# Side-chain changes in a nanobody designed against a YkuS family protein

The target was a YkuS family protein from Bacillales, and the sequence used may represent a single domain. The site addressed by the nanobody (VHH) lay across an acidic stretch of loops and a neighbouring helix near the C-terminus.

Target sequence: MAKIAVEKPFDDVKEALEQKGHQVDLVESDQELTGYDLGVIRVQNDGDNDLYDFPVVSIEGMSIDEVVERVSDYVEKMK

Starting nanobody: QVQLVESGGGLVQAGGSLRLSCAASGFDISISTMRWYRQAPGKEREWVAAIQALVDKTYYADSVKGRFTISRDNAKNTVYLQMNSLKPEDTAVYYCNVKVRRGGGPYQQYWGQGTQVTVSA

This is the structural model for those sequences.
């Protein structure tokens, strides 16, 4: 189980990840966030700068199933 | 634990090409955003390129856009920087960089020791 920040308005992503047993919060993209293992957020870093102290998965061009798969892969590999 | 080892630097004439490698150990590069930085003598370290965690989205500083390509080989746990059309102003020590969180621990930044690139006129 991981604690995941999901950007509004992606409620469908939140629901899918909750069905996998994760703790998921919907967040604003300009919000200061701490205590998360992973973020699912549209707005990327500008390449030089991490906006958060946790990794962020881009959902650009991905289906919900692809996002869930990438998150699952991340959680498995961070063990 | 976490270690980054850069290689592939050297002396090259302007207009030439080099490919840098960053061999990673102690973590999986597929789940981390990997970055290259460089530092010329007497100057501040500057960001060069990045490849995003979990996807292959890439980013470049304006000064290298169109000439440099960052890529990765997850099977080899290695990140590359292909540098084409090299200029004397590209002369610097190039560093690989990552931030990693392991097993619920703190999100920590790691640097390699760097590899020297020298571009002669």
């Amino acid at each position: 189980m991981a604690k995941i920040a999901v950007e509004k308005p992606f409620d469908d992503v939140k629901e899918a990840l909750e069905q996998k047993g994760h703790q998921v919060d919907l967040v604003e993209s300009d919000q200061e966030l701490t205590g998360y293992d992973l973020g699912v957020i549209r707005v990327q870093n500008d390449g030089d700068n991490d906006l958060y102290d946790f990794p962020v998965v881009s959902i650009e061009g991905m289906s919900i199933d692809e996002v869930v798969e990438r998150v699952s892969d991340y959680v498995e590999k961070m063990k | 634990q976490v270690q980054l080892v850069e290689s592939g630097g050297g002396l090259v004439q302007a207009g030439g090409s080099l490919r840098l490698s960053c061999a990673a150990s102690g973590f999986d590069i597929s789940i981390s955003t990997m970055r290259w930085y460089r530092q010329a003598p007497g100057k501040e370290r500057e960001w060069v390129a990045a490849i995003q965690a979990l996807v292959d989205k890439t980013y470049y500083a304006d000064s290298v856009k169109g000439r440099f390509t960052i890529s990765r080989d997850n099977a080899k746990n290695t990140v590359y920087l292909q540098m084409n059309s090299l200029k004397p102003e590209d002369t610097a020590v190039y560093y690989c960089n990552v931030k990693v969180r392991r097993g619920g621990g703190p999100y920590q930044q790691y640097w390699g020791q760097g590899t020297q690139v020298t571009v002669s006129a």

All structures were modelled, and every gain, loss or neutral effect described here is a computed estimate rather than a measurement. Residues are numbered sequentially along each chain, not by an antibody scheme. Each mutant was made from and compared with the reference, meaning the best design up to that point, which was initially the starting nanobody.

## 1. Gln52Glu

Gln52Glu made little difference to the ranking, and the reference was kept. In the binder's CDR2, Gln52 had hydrogen-bonded to the backbone of target Val56. The glutamate instead bonded to and lay against target Gln44, while binder Tyr59 lost contact with target Asp46. One polar attachment seemed to have been traded for another of similar value.

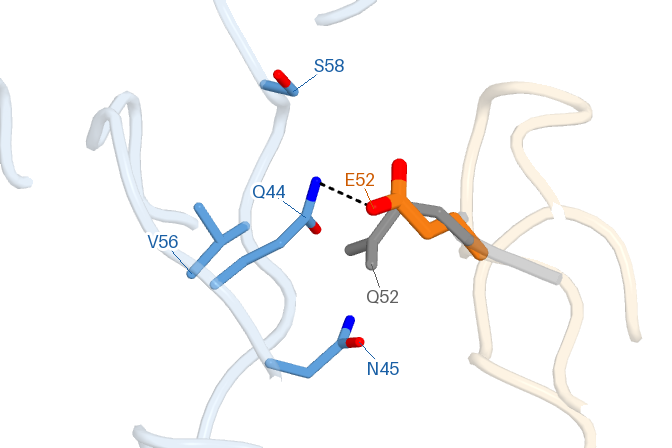
Gln52Glu near target Gln44, Val56 and Ser58, with the old side chain gray, the new one orange and target residues blue. In every panel, a dashed line is a polar contact in that particular model; only those that persist from model to model count as bonds in the text.

## 2. Lys57Leu

Lys57Leu was disfavored by the calculation and set aside. This CDR2 lysine had formed a salt bridge with target Glu60, which leucine cannot do. The mutant could not be placed reliably on the target, so the missing charge was only a plausible explanation.

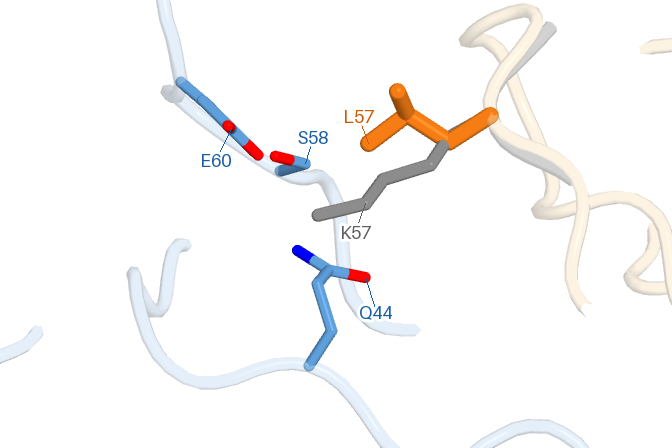
Lys57Leu laid onto the earlier pose, near target Ser58 and Glu60.

## 3. Ile31Met/Arg101His/Tyr107Leu

The combination Ile31Met/Arg101His/Tyr107Leu ranked worse and was dropped. Ile31 in CDR1 had rested on Tyr74 and Lys77 of the target helix. In CDR3, Arg101 had paired with target Asp37 and bonded to the backbone of target Asp53, while Tyr107 covered target Asp53, Phe54 and Pro55. Histidine is mostly uncharged and leucine lacks a flat ring, but with the pose uncertain and the changes made together, none could be singled out.

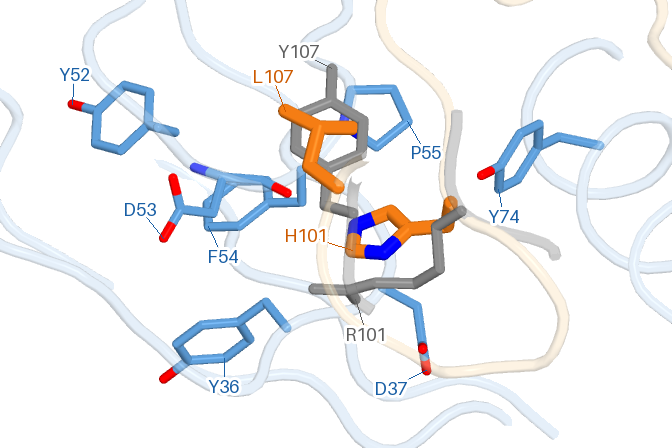
Tyr107Leu and Arg101His near target Asp37, Asp53, Phe54 and Pro55.

## 4. Arg35Phe

Arg35Phe was predicted to be harmful and was not retained. Arg35, in CDR1, had made a salt bridge with target Asp50. No dependable pose emerged for the mutant, but a nonpolar ring would presumably be a poor partner for that carboxylate and its polar loop.

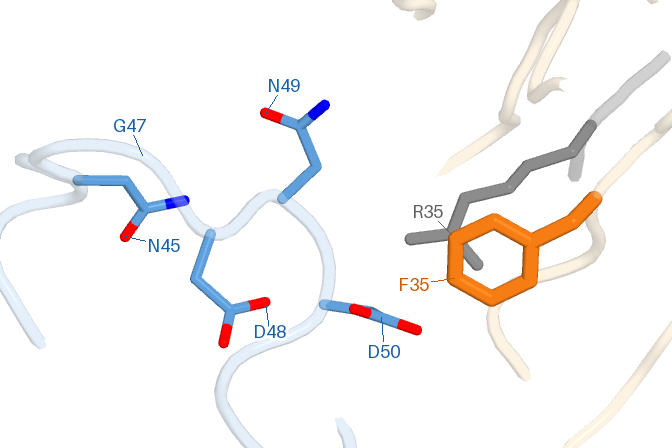
Arg35Phe beside the target loop containing Asp48, Asn49 and Asp50.

## 5. Arg101Glu

With Arg101Glu the modelled interaction became weaker, so the reference stood. The change reversed the charge of the binder residue that had paired with target Asp37 and bonded to the backbone of target Asp53. The mutant's position was unresolved, though repulsion from these acidic residues was a likely cause.

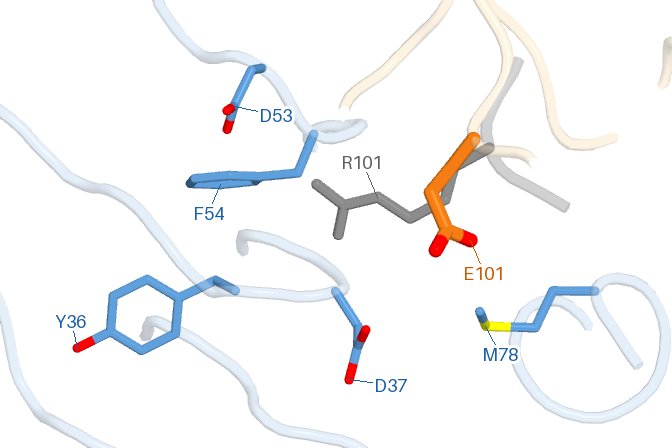
Arg101Glu laid onto the earlier pose, near target Asp37 and Asp53.

## 6. Arg101Asp

Arg101Asp also ranked worse and was discarded. Aspartate, like glutamate, could replace neither the salt bridge to target Asp37 nor the hydrogen bond donated to the backbone of target Asp53, and the pose was again uncertain. Similar results with acids of different length suggested that charge was the problem.

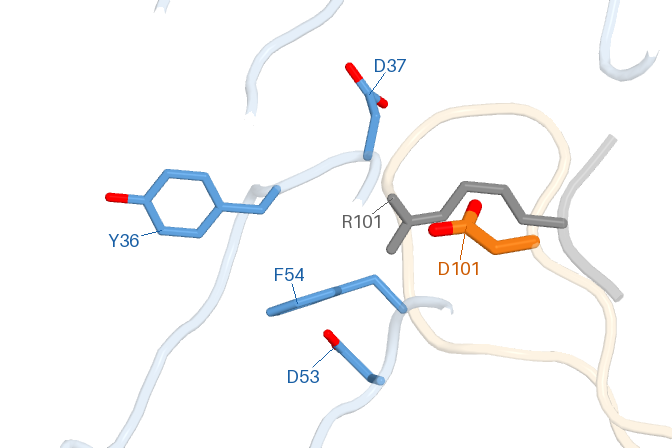
Arg101Asp laid onto the earlier pose, near target Asp37 and Asp53.

## 7. Tyr59Asn

Tyr59Asn was predicted to be essentially harmless, but brought no gain and was not adopted. The CDR2 tyrosine had lain against target Gln44 and Asp46. Those contacts apparently contributed little in this background, although the model could not establish where the smaller asparagine sat.

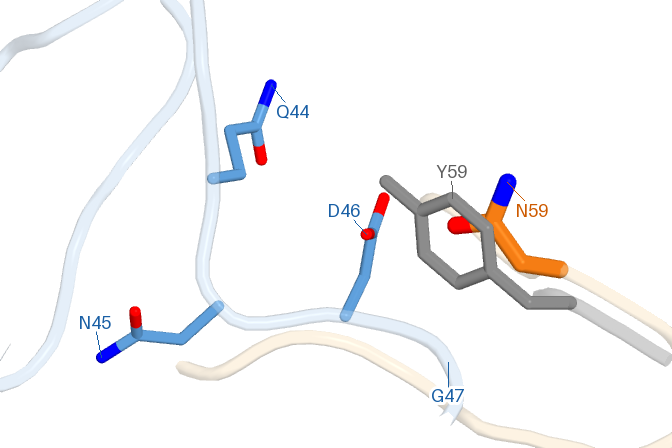
Tyr59Asn near target Gln44, Asn45 and Asp46.

## 8. Tyr107Trp

Tyr107Trp was strongly favored by the calculation and became the reference. The CDR3 tryptophan kept the tyrosine's contacts with target Asp53, Phe54 and Pro55, extended onto target Asp37 and hydrogen-bonded to the backbone of target Tyr36. Its indole offers both a broader face and an NH donor, which probably suited this mixture of nonpolar surface and accessible backbone.

New packing also appeared elsewhere: binder Arg35 met target Asp50, binder Ala53 met target Pro55, and binder Tyr59 met target Asn49. The larger ring may thus have helped seat the whole nanobody.

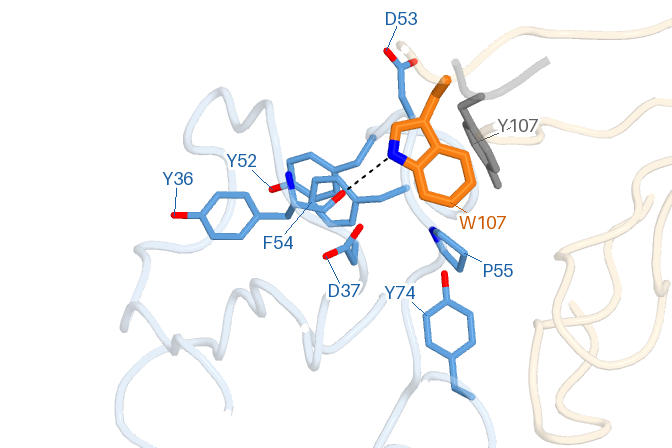
Tyr107Trp among target Tyr36, Asp37, Asp53, Phe54 and Pro55.

## 9. Lys57Asn

Lys57Asn was far less likely to bind, by the model, and was rejected. In the new reference, binder Lys57 had no persistent partner on the target, and the mutant gave no trustworthy pose, so the contacts did not explain the loss. Leucine and asparagine both removed a positive charge, which may have mattered near an acidic surface.

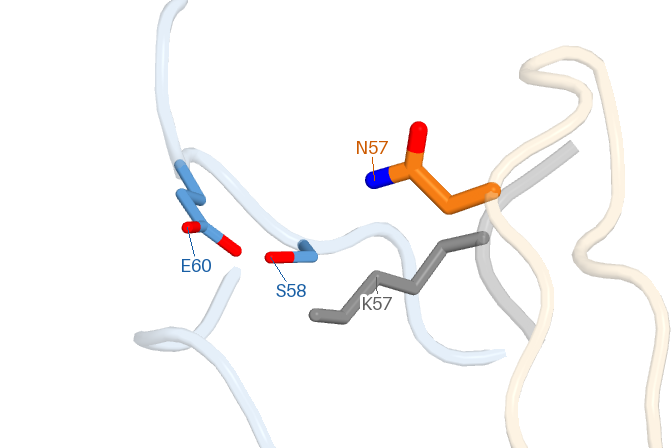
Lys57Asn near target Ser58 and Glu60.

## 10. Gln52Glu in the Trp107 background

This time Gln52Glu ranked better, and it was carried forward. Binder Gln52 had been touching target Val57 and bonding to the backbone of target Val56 and to both the backbone and side chain of target Ser58. Glutamate gave up the Val56 bond but kept the rest and also packed against Ser58. A carboxylate is a good acceptor for a backbone NH and a serine hydroxyl, which may have outweighed the loss of contacts between binder Ala50 and target Asn49, and between binder Lys99 and the backbone of target Tyr52.

The same change had been neutral earlier, when it faced target Gln44. Its value evidently depended on how the loop was seated.

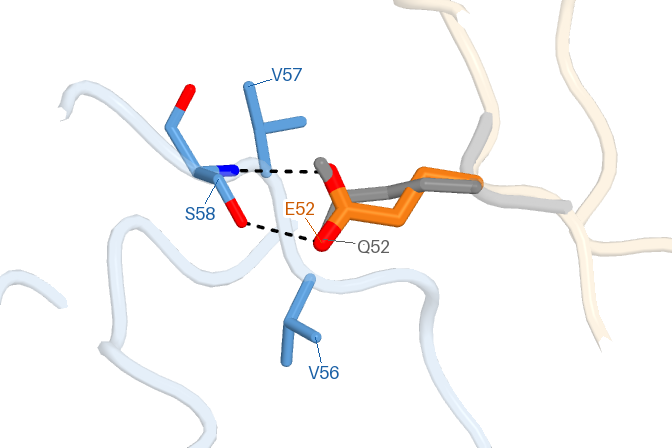
Gln52Glu beside target Val56, Val57 and Ser58.

## 11. Arg101Lys

Arg101Lys left the modelled interaction about as strong as before, and the reference did not change. Lysine preserved the salt bridge with target Asp37, and binder Lys99 regained its bond to the backbone of target Tyr52. Taken with the acidic mutants, this suggested that binder position 101 needed a positive charge, but not specifically arginine.

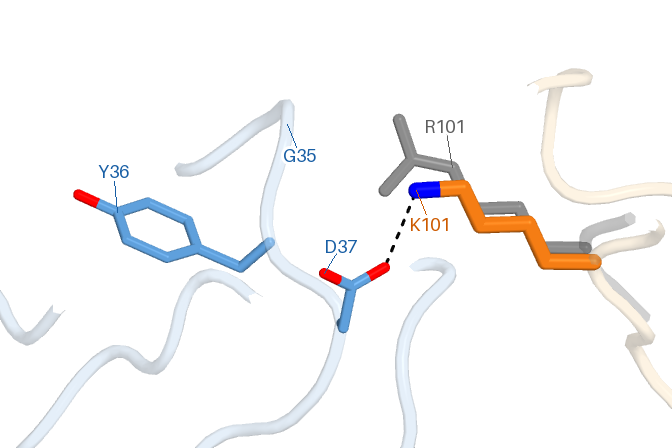
Arg101Lys near target Tyr36 and Asp37.

## 12. Ala53Pro/Val55Phe/Arg101Lys

Ala53Pro/Val55Phe/Arg101Lys was predicted to be helpful, and all three changes entered the reference. In CDR2, Pro53 kept the alanine's contact with target Pro55 and added target Val57. Binder Val55 had touched target Val57, whereas the larger Phe55 reached target Met62 and Arg70. Lys101 maintained the salt bridge to target Asp37.

Nearby, binder Leu54 gained packing with target Arg70. Binder Glu52 gained target Val56 but held target Ser58 only through its backbone, and binder Tyr59 also lost a bond to that serine. The bond from binder Lys99 to target Tyr52 reappeared. Since Arg101Lys alone had been neutral, the benefit probably came from fuller nonpolar coverage by CDR2, perhaps with stiffening by proline, but the two CDR2 changes were not separated.

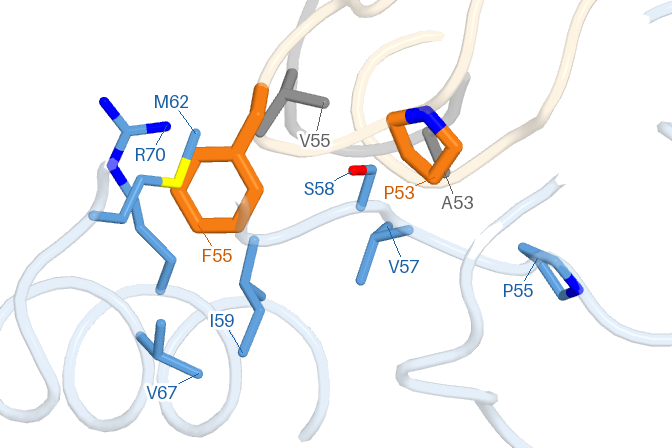
Val55Phe and Ala53Pro near target Pro55, Val57, Met62 and Arg70.

## 13. Trp107Tyr

The reversion Trp107Tyr ranked far worse, so tryptophan stayed. Tyrosine still covered target Asp53, Phe54 and Pro55, but it no longer packed against target Asp37 and bonded to that residue's backbone instead of to target Tyr36. Elsewhere, binder Arg35 lost its bond to target Asn49 and its packing with target Asp50, and binder Tyr37 lost its bond to target Asp50. New contacts around target Gly47 and Asp48 apparently did not compensate. Tryptophan was therefore preferred in both backgrounds tested.

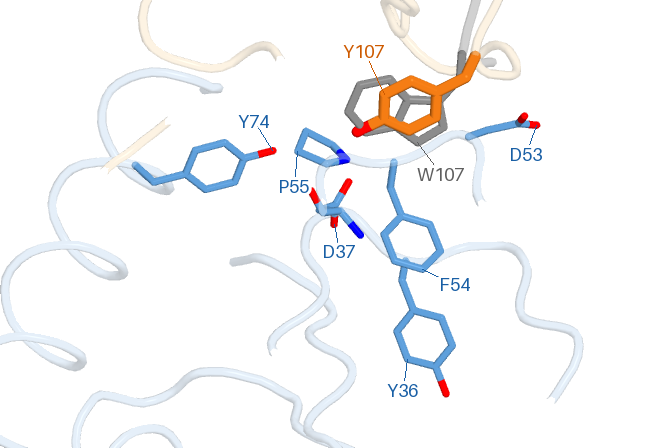
Trp107Tyr among target Tyr36, Asp37, Asp53, Phe54 and Pro55.

## 14. Asp28Glu/Glu52Pro/Leu54Phe

Asp28Glu/Glu52Pro/Leu54Phe greatly weakened the modelled interaction and was abandoned. In CDR1, Asp28 had only grazed target Lys77, and Glu28 found no lasting partner. Pro52 retained none of the glutamate's contacts with target Val56, Val57 and Ser58. Leu54 had fitted among target Val57, Arg70 and Tyr74, bonding to Arg70 through its own backbone, whereas Phe54 touched only Tyr74.

Binder Pro53 shifted from target Val57 to Tyr74, binder Phe55 left target Met62, and binder Ile31 left target Met78. The pattern suggested that CDR2 had been displaced, though no single change could be held responsible.

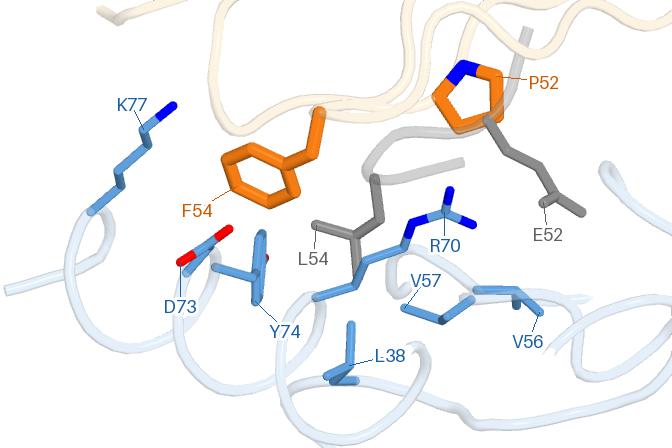
Leu54Phe and Glu52Pro near target Val56, Val57, Arg70 and Tyr74.

## 15. Ile31Asn

Ile31Asn was heavily disfavored and was not kept. The binder's isoleucine had nestled against Tyr74, Lys77 and Met78 of the target helix, whose ring and aliphatic chains offer a largely nonpolar surface. The mutant's placement was unreliable, but a polar amide would be expected to cover such a patch poorly.

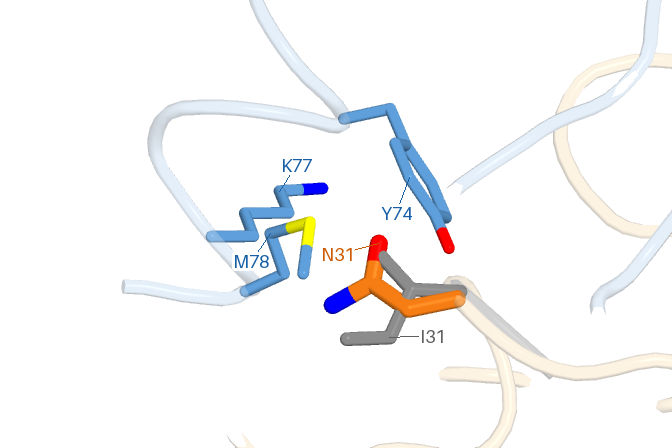
Ile31Asn laid onto the earlier pose, near target Tyr74, Lys77 and Met78.

## 16. Gln109Glu

Gln109Glu was predicted to be very harmful, and the reference was retained. Neither residue at this CDR3 position made steady contact with the target. Binder Arg35 and Trp47 nevertheless lost interactions with target Asn49, and binder Glu52 lost target Val56, while binder Lys57 gained a salt bridge with target Glu60. No direct contact accounted for the result, although extra negative charge facing an acidic target may have contributed.

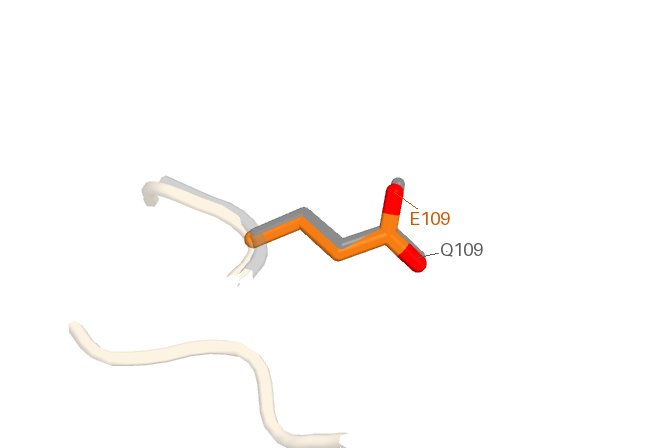
Gln109Glu, with no target residue close enough to be drawn.

## 17. Glu52Leu/Tyr59Gly/Lys101Val

The mutant Glu52Leu/Tyr59Gly/Lys101Val ranked far below the reference and was discarded. It removed the carboxylate bonded to the backbone of target Ser58, the ring lying against target Val43, Asp46 and Asn49, and the charge paired with target Asp37. The model found no convincing arrangement for the complex, and the loss could not be divided among the changes.

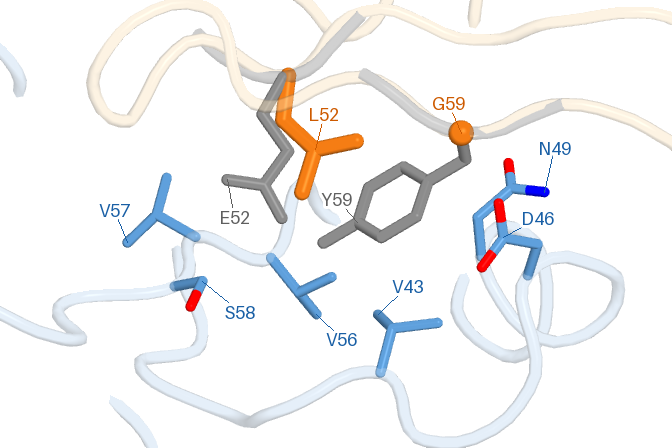
Glu52Leu and Tyr59Gly laid onto the earlier pose, near target Val43, Asp46, Asn49 and Ser58.

## 18. Asp28Ile

Asp28Ile made binding much less likely, by the model, and was set aside. Binder Asp28 had formed a salt bridge with target Lys77 in the starting design, but only brushed it in the reference. That slight contact did not explain so large an effect, and the mutant's pose was undetermined. The aspartate may have helped shape CDR1.

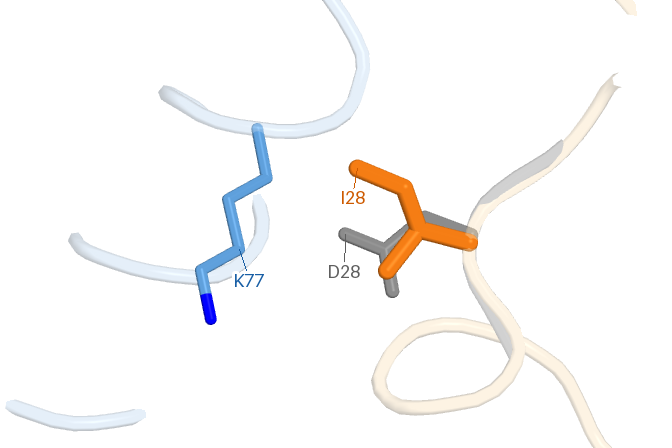
Asp28Ile laid onto the earlier pose, near target Lys77.

## 19. Tyr59Gly

Tyr59Gly on its own was strongly disfavored, leaving the reference in place. The binder's tyrosine had covered target Val43, Asp46 and Asn49, whereas glycine kept only a marginal contact with Asp46, and binder Glu52 lost its packing with target Val56. Asparagine had been tolerated here in the starting design, so either the ring mattered more in the later pose or glycine loosened CDR2 in a way that asparagine did not.

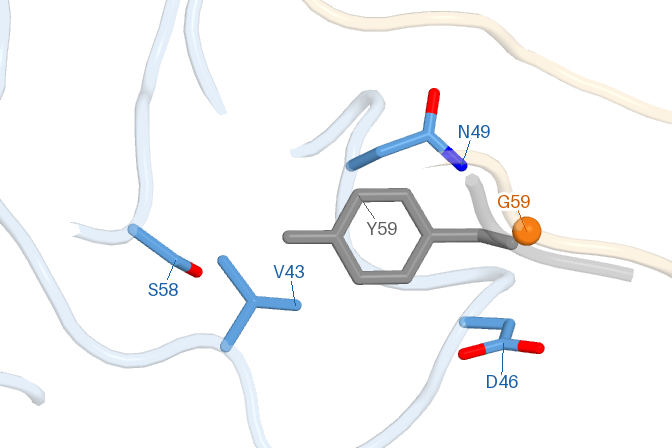
Tyr59Gly near target Val43, Asp46 and Asn49.

## The final design and what the target favored

The best design overall was mutant 12, which differed from the start by Gln52Glu/Ala53Pro/Val55Phe/Arg101Lys/Tyr107Trp. It ranked far better than the starting nanobody, and its interface was predicted with confidence.

Final nanobody: QVQLVESGGGLVQAGGSLRLSCAASGFDISISTMRWYRQAPGKEREWVAAIEPLFDKTYYADSVKGRFTISRDNAKNTVYLQMNSLKPEDTAVYYCNVKVKRGGGPWQQYWGQGTQVTVSA

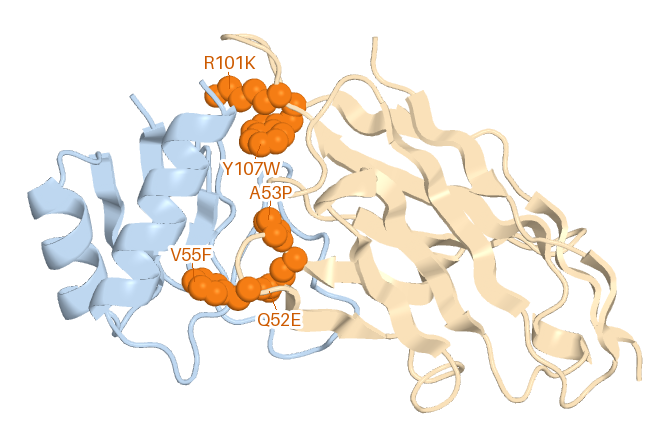
The whole final complex, with the target pale blue, the binder pale orange and side chains that differ from the start as orange spheres.

The predictions favored a binder that combined nonpolar coverage with well-placed positive charges. The clearest preference was for tryptophan at binder position 107, spanning target Asp37, Asp53, Phe54 and Pro55 and bonding to the backbone of target Tyr36. Hydrophobic Ile31 suited the helix face at target Tyr74, Lys77 and Met78. In CDR2, Pro53, Leu54 and Phe55 together covered the surface from target Pro55 and Val57 to Met62, Arg70 and Tyr74. Beside them, binder Glu52 accepted a backbone hydrogen bond from target Ser58, and binder Tyr59 filled the space by target Val43, Asp46 and Asn49.

The acidic loops favored basic partners: binder Arg35 for target Asp50, and lysine or arginine at binder position 101 for target Asp37. Binder Lys99 paired with target Asp50 and Asp53, and the framework residues Tyr37, Trp47, Tyr60 and Lys65 supported the loop from target Asp46 to Asp50, although none of these binder positions was varied.

The calculations argued against an acid at binder position 101 or 109, a polar amide at 31, phenylalanine at 35, glycine at 59 and a return to tyrosine at 107. They also favored leaving binder Asp28 and Lys57 alone, since replacing either carried a large predicted cost even when it made little direct contact with the target.